Substitutions in a nanobody against a bacterial methyl-accepting chemotaxis protein

Target sequence: MHAVEALNQQAEKVEEIISLVSDIAEQTNLLTLNASIEAARAGEHGKGFAVVADEVRKLADESSKAVQGVRDLIQNIQSEVGNVVSNIESQVKAASDDLPKRRKQAKCLQLWKVLFK

Starting nanobody: DVQLVESGGGLVQPGGSLRLSCAASGRTISNDVVGWFRQAPGKEREFVVAIGPRGITVDAVSLEGRFTISRDNAKNTVYLQINSLRPEDTAVYYCASVDIEKYGGGITIDSFVYWGQGTLVTVSS

This is the structural model for those sequences.
């Protein structure tokens, strides 16, 4: 259970990083929108700037897609961890429920043997 | 069936303030990039300000600080606060949005495919 809890804590930290990178990507994407508008205003003089702005925009888009992929993977890992925890809890409960019944039956049989020799 | 409807335009004095609204119907715009544009008489339409789904904003460099965009996703509405109004701000103001899911990443002026009819702001000289 400590290992599962540590894994969940690390997943939360990864989610914080994902959120930060997603904010940066959106900011970059919106800044390149502004840059493309200014490059269009500059006409021929802005063509080089427009090419650089478009390349930065593509990098922001690629970063956003990569981060979403990491988010999907983390969500799948968290789901599998939840399943493992649920299975362990079910196995512990089943074992706990079974032990009293076996001891009670053994005690009844032992008393019966003593009383009816 | 997507419709963007701007409101809040009118006649204002120089130095005044005005708040425009852009209400969306037929589509939830919470995951869109929404922008404000304006067109003065005899001029080309120009970019004013935009807001992304995460709340990040960008404004046109020439209009620094006087135009603030905000979003109310519960009302499916975007606002434009215009402060320190000048006669040069007289224009029809348009709201527009980008469907990021439909158009992928990357945002350009051509990505804005849903447009409202506009609301007129007149600043008296």
């Amino acid at each position: 259970m400590h290992a599962v809890e540590a894994l969940n804590q690390q997943a939360e930290k990864v989610e914080e990083i994902i959120s930060l990178v997603s904010d940066i990507a959106e900011q970059t994407n919106l800044l390149t929108l502004n840059a493309s508008i200014e490059a269009a205003r500059a006409g021929e003089h802005g063509k080089g700037f427009a090419v650089v702005a478009d390349e930065v925009r593509k990098l922001a888009d690629e970063s956003s897609k990569a981060v979403q992929g990491v988010r999907d993977l983390i969500q799948n890992i968290q789901s599998e961890v939840g399943n493992v925890v649920s299975n362990i809890e079910s196995q512990v409960k089943a074992a706990s429920d079974d032990l009293p019944k076996r001891r009670k039956q053994a005690k009844c049989l032992q008393l019966w043997k003593v009383l009816f020799k | 069936d997507v419709q963007l409807v701007e409101s809040g335009g009118g006649l204002v004095q120089p130095g005044g303030s005005l708040r425009l609204s852009c209400a969306a119907s037929g589509r939830t715009i919470s995951n869109d990039v929404v922008g404000w544009f304006r067109q003065a008489p005899g001029k080309e339409r120009e970019f004013v300000v935009a807001i992304g789904p995460r709340g990040i904003t960008v404004d046109a460099v020439s209009l620094e600080g006087r135009f603030t965009i905000s979003r109310d996703n519960a009302k499916n509405t975007v606002y434009l606060q215009i402060n320190s109004l000048r006669p040069e701000d007289t224009a029809v103001y348009y709201c527009a949005s980008v469907d990021i899911e439909k158009y992928g990443g990357g945002i350009t002026i051509d990505s804005f495919v849903y447009w409202g009819q506009g609301t007129l702001v007149t600043v008296s000289s």

The site was a helical surface centred on target residues Ser19 to Arg41, with Asp54 to Ser64 alongside. Numbering runs sequentially along each chain, without an antibody scheme. All structures and binding effects were computed and would need confirming by experiment. Each step modified the template, the best design so far.

Step 1 made Arg54Leu + Val58Leu + Asp59Gln + Gly105Asn. Binder Arg54 had hydrogen-bonded to target Ser19 and formed a salt bridge with Asp23. Binder residues 58 and 59 had met target Asn34, and Gly105 had grazed target Asp61. With these installed, predicted binding was far weaker. No reliable pose emerged, perhaps because leucine cannot replace arginine's polar bonds.

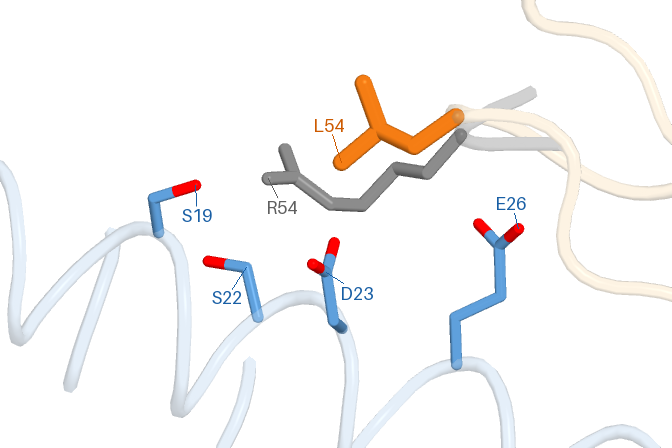
Arg54Leu overlaid on the template's pose by target Ser19, Ser22, Asp23 and Glu26, with the old side chain gray, the new one orange and the target blue. Dashes in these pictures mark polar contacts in a single prediction; the text counts only contacts that most of the models share.

Step 2 made Pro53Ser + Asp59Arg + Ile107Ser + Ile109Tyr. In order, the old residues had brushed target Glu26, bonded through the backbone to Asn34, and rested on Leu33 and Ile37. The prediction was an improvement, and this became the template. Binder Ser53 hydrogen-bonded to target Glu26, Ser107 to the target's Asn29 backbone, and Tyr109 through its own backbone to target Ser36. The added bonds probably helped, though no substitution was isolated.

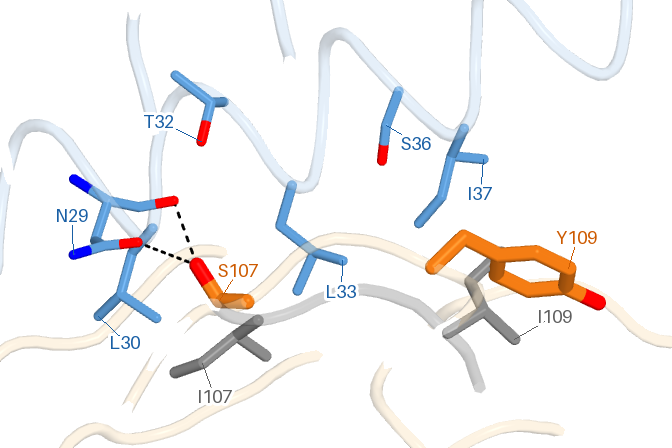
Ile107Ser + Ile109Tyr near target Asn29, Leu33, Ser36 and Ile37.

Step 3 made Arg54Tyr + Ile56Tyr. Binder Arg54 had held target Ser19 and Asp23, while Ile56 had lain against target Asp23, Glu26, Gln27 and Leu30. This variant was predicted to bind much more loosely. It could not be placed with confidence, possibly because the salt bridge was gone again.

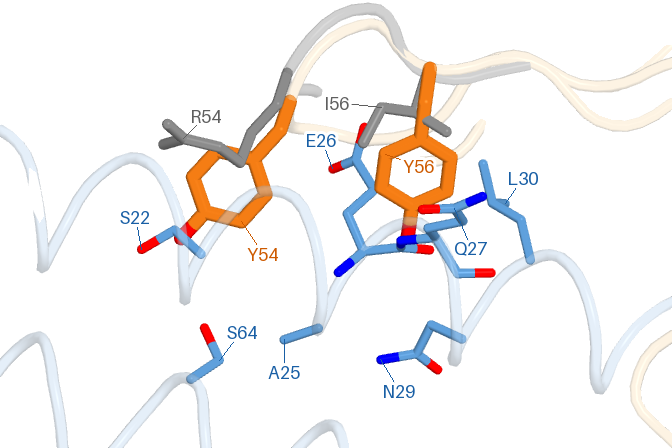
Arg54Tyr + Ile56Tyr overlaid on the template's pose near target Ser22, Glu26, Gln27 and Leu30.

Step 4 made Arg54Ser + Gly55Ser + Val58Leu + Arg59Gln. Besides Arg54's network, the old residues had supplied backbone bonds to target Glu26 and Asn34 and a contact with Leu30. Computed binding was judged far worse, with no dependable pose. Arg54 had been removed in each large loss so far, suggesting an anchor, although it never changed alone.

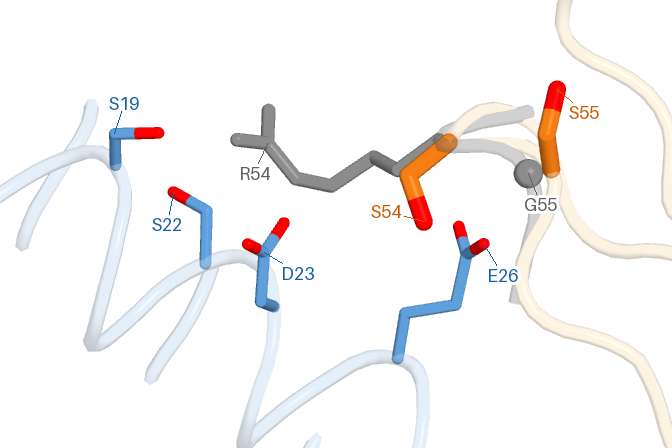
Arg54Ser + Gly55Ser overlaid on the template's pose near target Ser19, Asp23 and Glu26.

Step 5 made Ala50Trp + Gly55Lys + Val58Trp + Arg59Tyr, at positions that had respectively met target Leu33 (faintly), Glu26, Leu30 and Asn34. The modelled result was a large loss. The pose was uncertain, and two tryptophans may have crowded CDR2 against the helix.

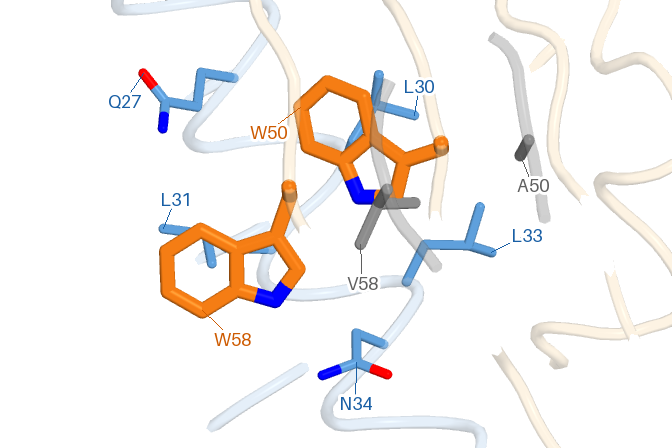
Ala50Trp + Val58Trp near target Leu30, Leu33 and Asn34.

Step 6 made Ile56Tyr + Val58Thr + Gly105Tyr + Gly106Ala. Binder Ile56 and Val58 had shared target Leu30, and both glycines had only skimmed target Asn29. With these in place, the binder was predicted to be superior and became the template. Binder Tyr56 hydrogen-bonded to target Asp23, and Thr58 to target Asn34 while still touching Leu30. Binder Tyr105 spread over target Ala25, Asn29, Arg57, Ala60 and Asp61, and Ala106 made a backbone bond to target Asn29. Binder Val33 and Val61 lost contacts, but the new bonds and ring packing apparently outweighed that.

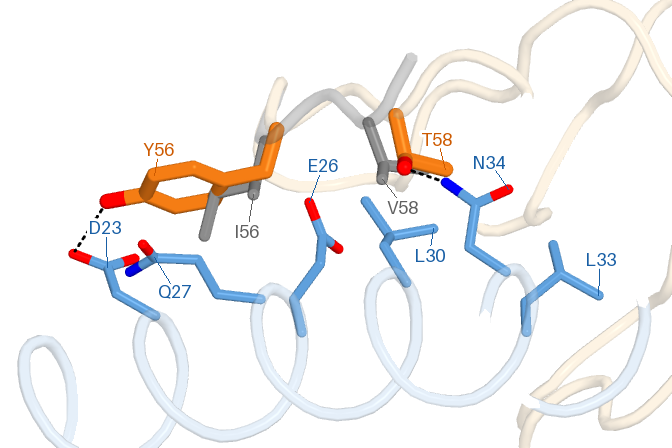
Ile56Tyr + Val58Thr near target Asp23, Glu26, Leu30 and Asn34.

Step 7 made Tyr56Ile + Ser107Glu + Thr108Lys + Phe112Ile. Binder Tyr56 had bonded to target Asp23, and Ser107 had by now come to meet target Ser36 and Arg57. Binder Thr108 had grazed target Leu33, and Phe112 had leaned on it. The prediction was a steep regression, without a trustworthy pose. Losing two aromatic contacts may have contributed.

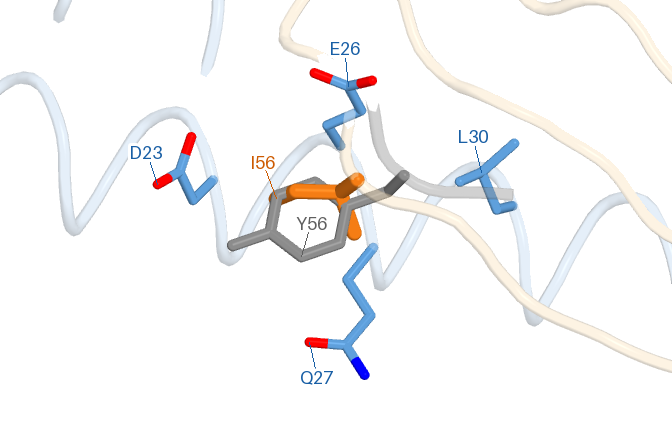
Tyr56Ile near target Asp23, Glu26, Gln27 and Leu30.

Step 8 made Tyr56Val + Thr57Val + Arg59Gly + Tyr105Arg. The tyrosines had covered the patches around target Asp23 and Ala60, binder Thr57 had brushed target Leu30, and Arg59 had bonded to target Asn34. Much looser binding was predicted, and no clear pose formed. Binder Arg105 may have been repelled by target Arg57.

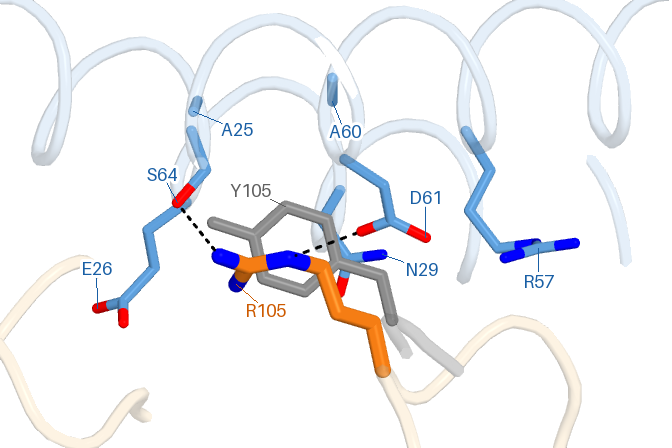
Tyr105Arg near target Ala25, Asn29, Arg57 and Asp61.

Step 9 made Tyr56Glu + Tyr105Arg, replacing just the rings beside target Asp23 and Arg57. Computed binding was judged far worse, again with no settled pose. Each new charge would have faced a like charge, a plausible cause.

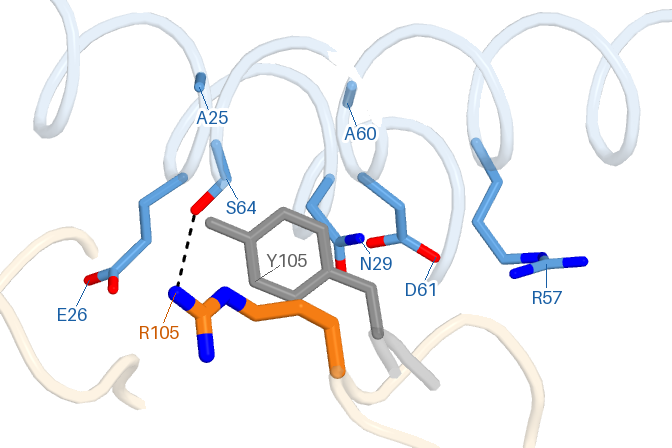
Tyr105Arg near target Arg57, Ala60, Asp61 and Ser64.

Step 10 made Tyr56Lys + Gly104Phe + Tyr105Glu + Ser107Asp. The tyrosines had occupied their two patches, Gly104 had grazed target Asp61, and Ser107 had met target Ser36 and Arg57. The modelled result was a heavy loss. Binder Lys56 formed a salt bridge with target Asp23, and Phe104 reached target Asn29, Arg57 and Asp61. However, binder Glu105 made no lasting contact, and Asp107 sat near the like-charged target Asp54. These costs seemingly exceeded the gains.

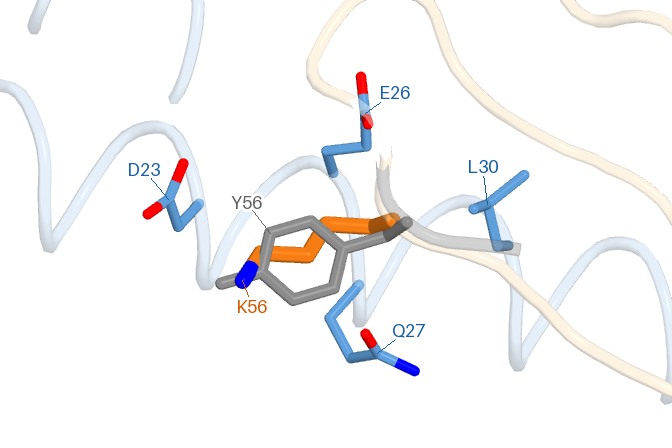
Tyr56Lys near target Asp23, Glu26 and Gln27.

Step 11 made Val33Thr + Tyr105Phe. Binder Val33 had scarcely reached target Leu30, and Tyr105 had covered the patch around target Ala25 and Ala60. With this pair, the binder was predicted to be superior and became the template. Binder Thr33 remained peripheral, while Phe105 kept the tyrosine's contacts and added target Ser64. The hydroxyl seemed dispensable, though the gain could not be assigned to either substitution alone.

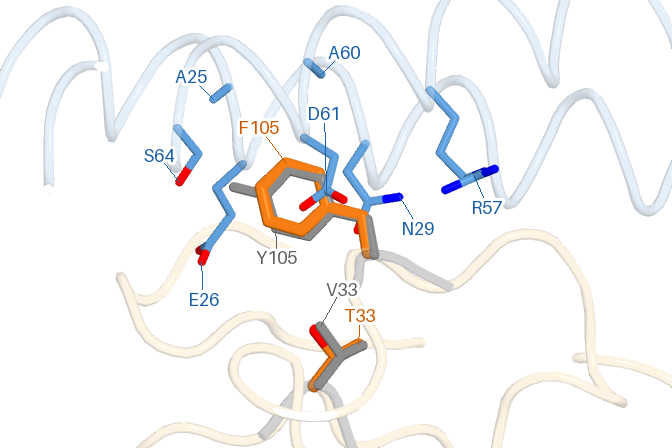
Val33Thr + Tyr105Phe, shown with target Ala25, Arg57, Ala60 and Ser64.

Step 12 made Gly55Pro + Tyr56Arg. Both old residues had made backbone bonds to target Glu26, and Tyr56 had also bonded to target Asp23. The prediction was a sharp regression, with no reliable pose. Proline lacks an amide hydrogen and restricts the backbone, so it may have disrupted the loop's hold on Glu26.

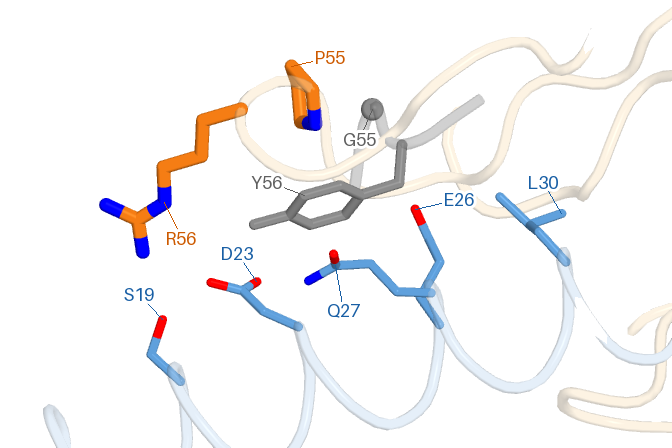
Gly55Pro + Tyr56Arg overlaid on the template's pose near target Asp23, Glu26 and Gln27.

Step 13 made Gly52His + Gly104Lys. The first glycine had lightly touched target Glu26 and Leu30, the second target Asp61. Binding was predicted to be far looser, and the pose was unresolved. Such faint contacts did not explain the loss; the loops may have needed glycine's small size or flexibility.

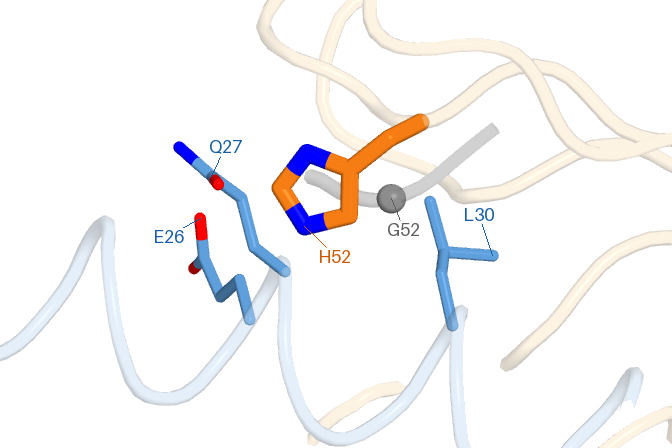
Gly52His near target Glu26, Gln27 and Leu30.

Step 14 made Gly52Lys + Ser53Tyr + Tyr56Leu + Gly104His. The glycines had made only glancing contacts, while binder Ser53 and Tyr56 had both bonded to target Glu26. Computed binding was judged much worse, without a convincing pose. Extra bulk at binder positions 52 and 53 could have pushed CDR2 off the helix.

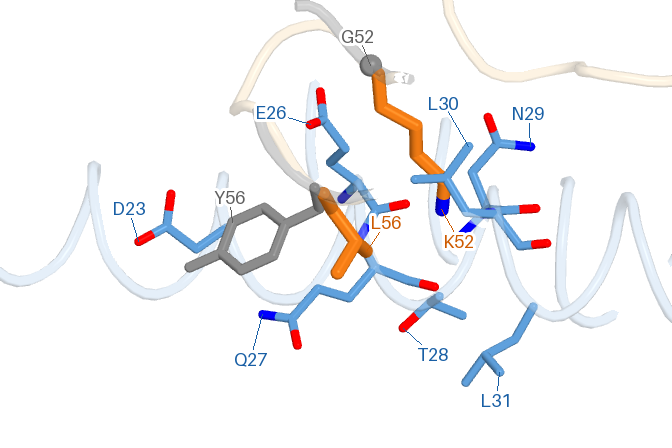
Gly52Lys + Tyr56Leu overlaid on the template's pose near target Asp23, Glu26 and Leu30.

Step 15 made Ser107Asp + Phe112Ile. Binder Ser107 had met target Ser36 and Arg57, and Phe112 had rested on target Leu33. The modelled result was a large loss. Binder Asp107 only grazed target Arg57, Ile112 had no steady contact, and Phe105 lost target Ala25, Ala60 and Asp61. The pair had apparently unseated CDR3.

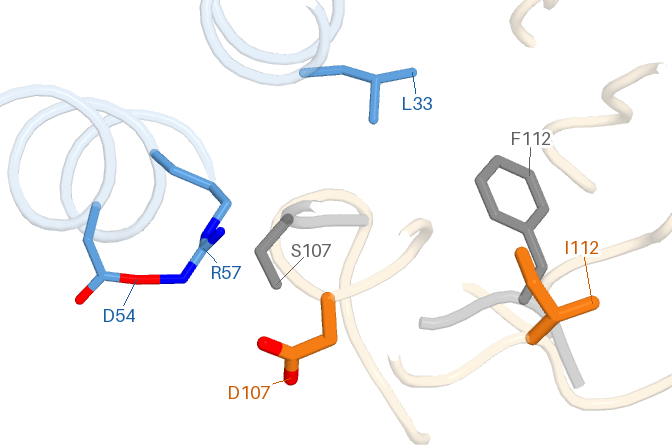
Ser107Asp + Phe112Ile near target Leu33, Asp54 and Arg57.

Step 16 made Tyr56Ile + Thr58Asp + Ala106Gly + Phe112Ser. In order, the old residues had bonded to target Asp23, Asn34 and Asn29 and lain against Leu33. With these installed, the binder was predicted to be far inferior, and its placement was uncertain. Polar replacements probably suited target Leu30 and Leu33 poorly.

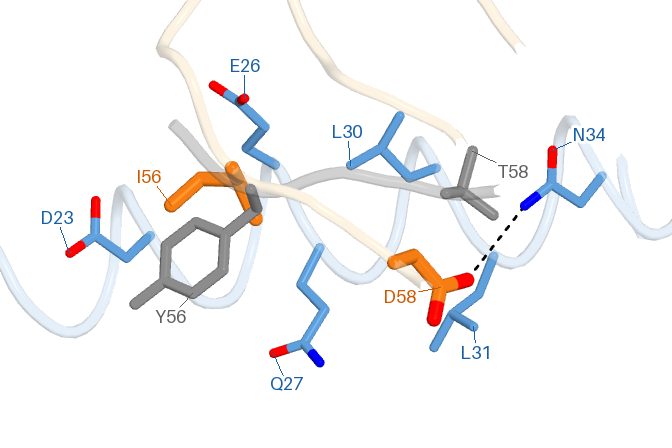
Tyr56Ile + Thr58Asp near target Asp23, Leu30 and Asn34.

Step 17 made Tyr56Ile + Arg59Asp + Ile100Leu + Phe105Gly. Binder Tyr56 and Arg59 had bonded to target Asp23 and Asn34, Ile100 had made no stable contact, and Phe105 had filled its broad patch. The prediction was a large regression. Binder Ile56 and Asp59 kept their backbone bonds, but the hydrogen bond from position 56 to target Asp23 was gone. Binder Gly105 merely brushed target Arg57, and Ala106 lost its bond to target Asn29. Removing both rings was the likely cause.

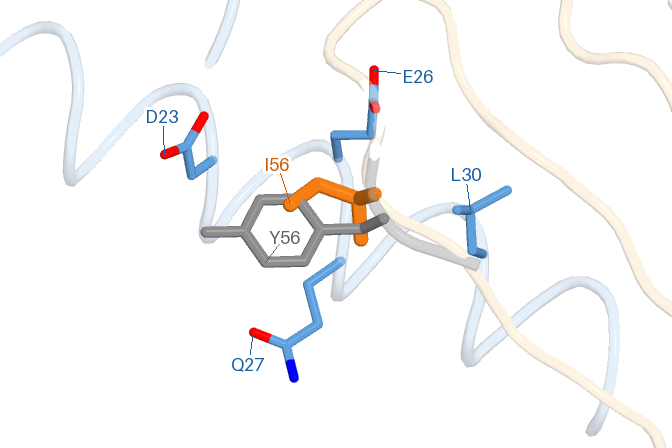
Tyr56Ile near target Asp23, Glu26, Gln27 and Leu30.

The best design came from step 11 and carried the substitutions of steps 2, 6 and 11. It was predicted to bind far better than the starting nanobody, with moderate confidence in its interface.

Final nanobody: DVQLVESGGGLVQPGGSLRLSCAASGRTISNDTVGWFRQAPGKEREFVVAIGSRGYTTRAVSLEGRFTISRDNAKNTVYLQINSLRPEDTAVYYCASVDIEKYGFASTYDSFVYWGQGTLVTVSS

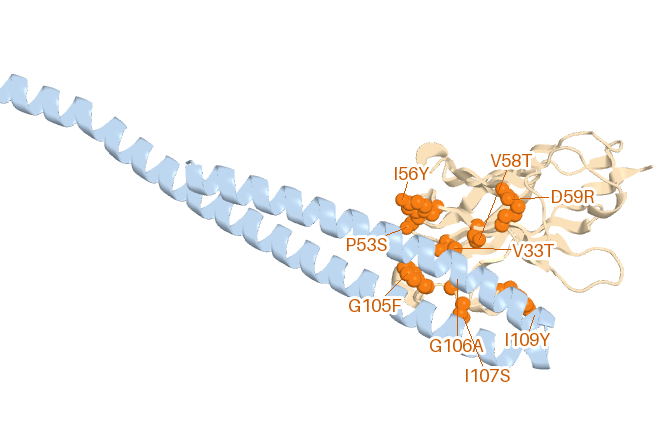
The final complex, with the target pale blue, the binder pale orange and side chains that differ from the start as orange spheres.

The predictions favored a CDR2 that met the target's acidic patch with arginine at binder position 54, tyrosine at 56, and backbone bonds from 53 to 56 to target Glu26. Threonine at binder 58 suited both target Leu30 and Asn34. In CDR3 they favored an aromatic ring at 105, best as phenylalanine, with small residues at 106 and 107. Binder Phe112 and Phe47 covered target Leu33 and Ile37. The predictions disfavored removing binder Arg54 or the rings at 56, 105 and 112, placing charge at 105 or an acid at 107, and replacing the glycines at 52, 55 and 104. Because substitutions always came in groups, each of these preferences remained an inference.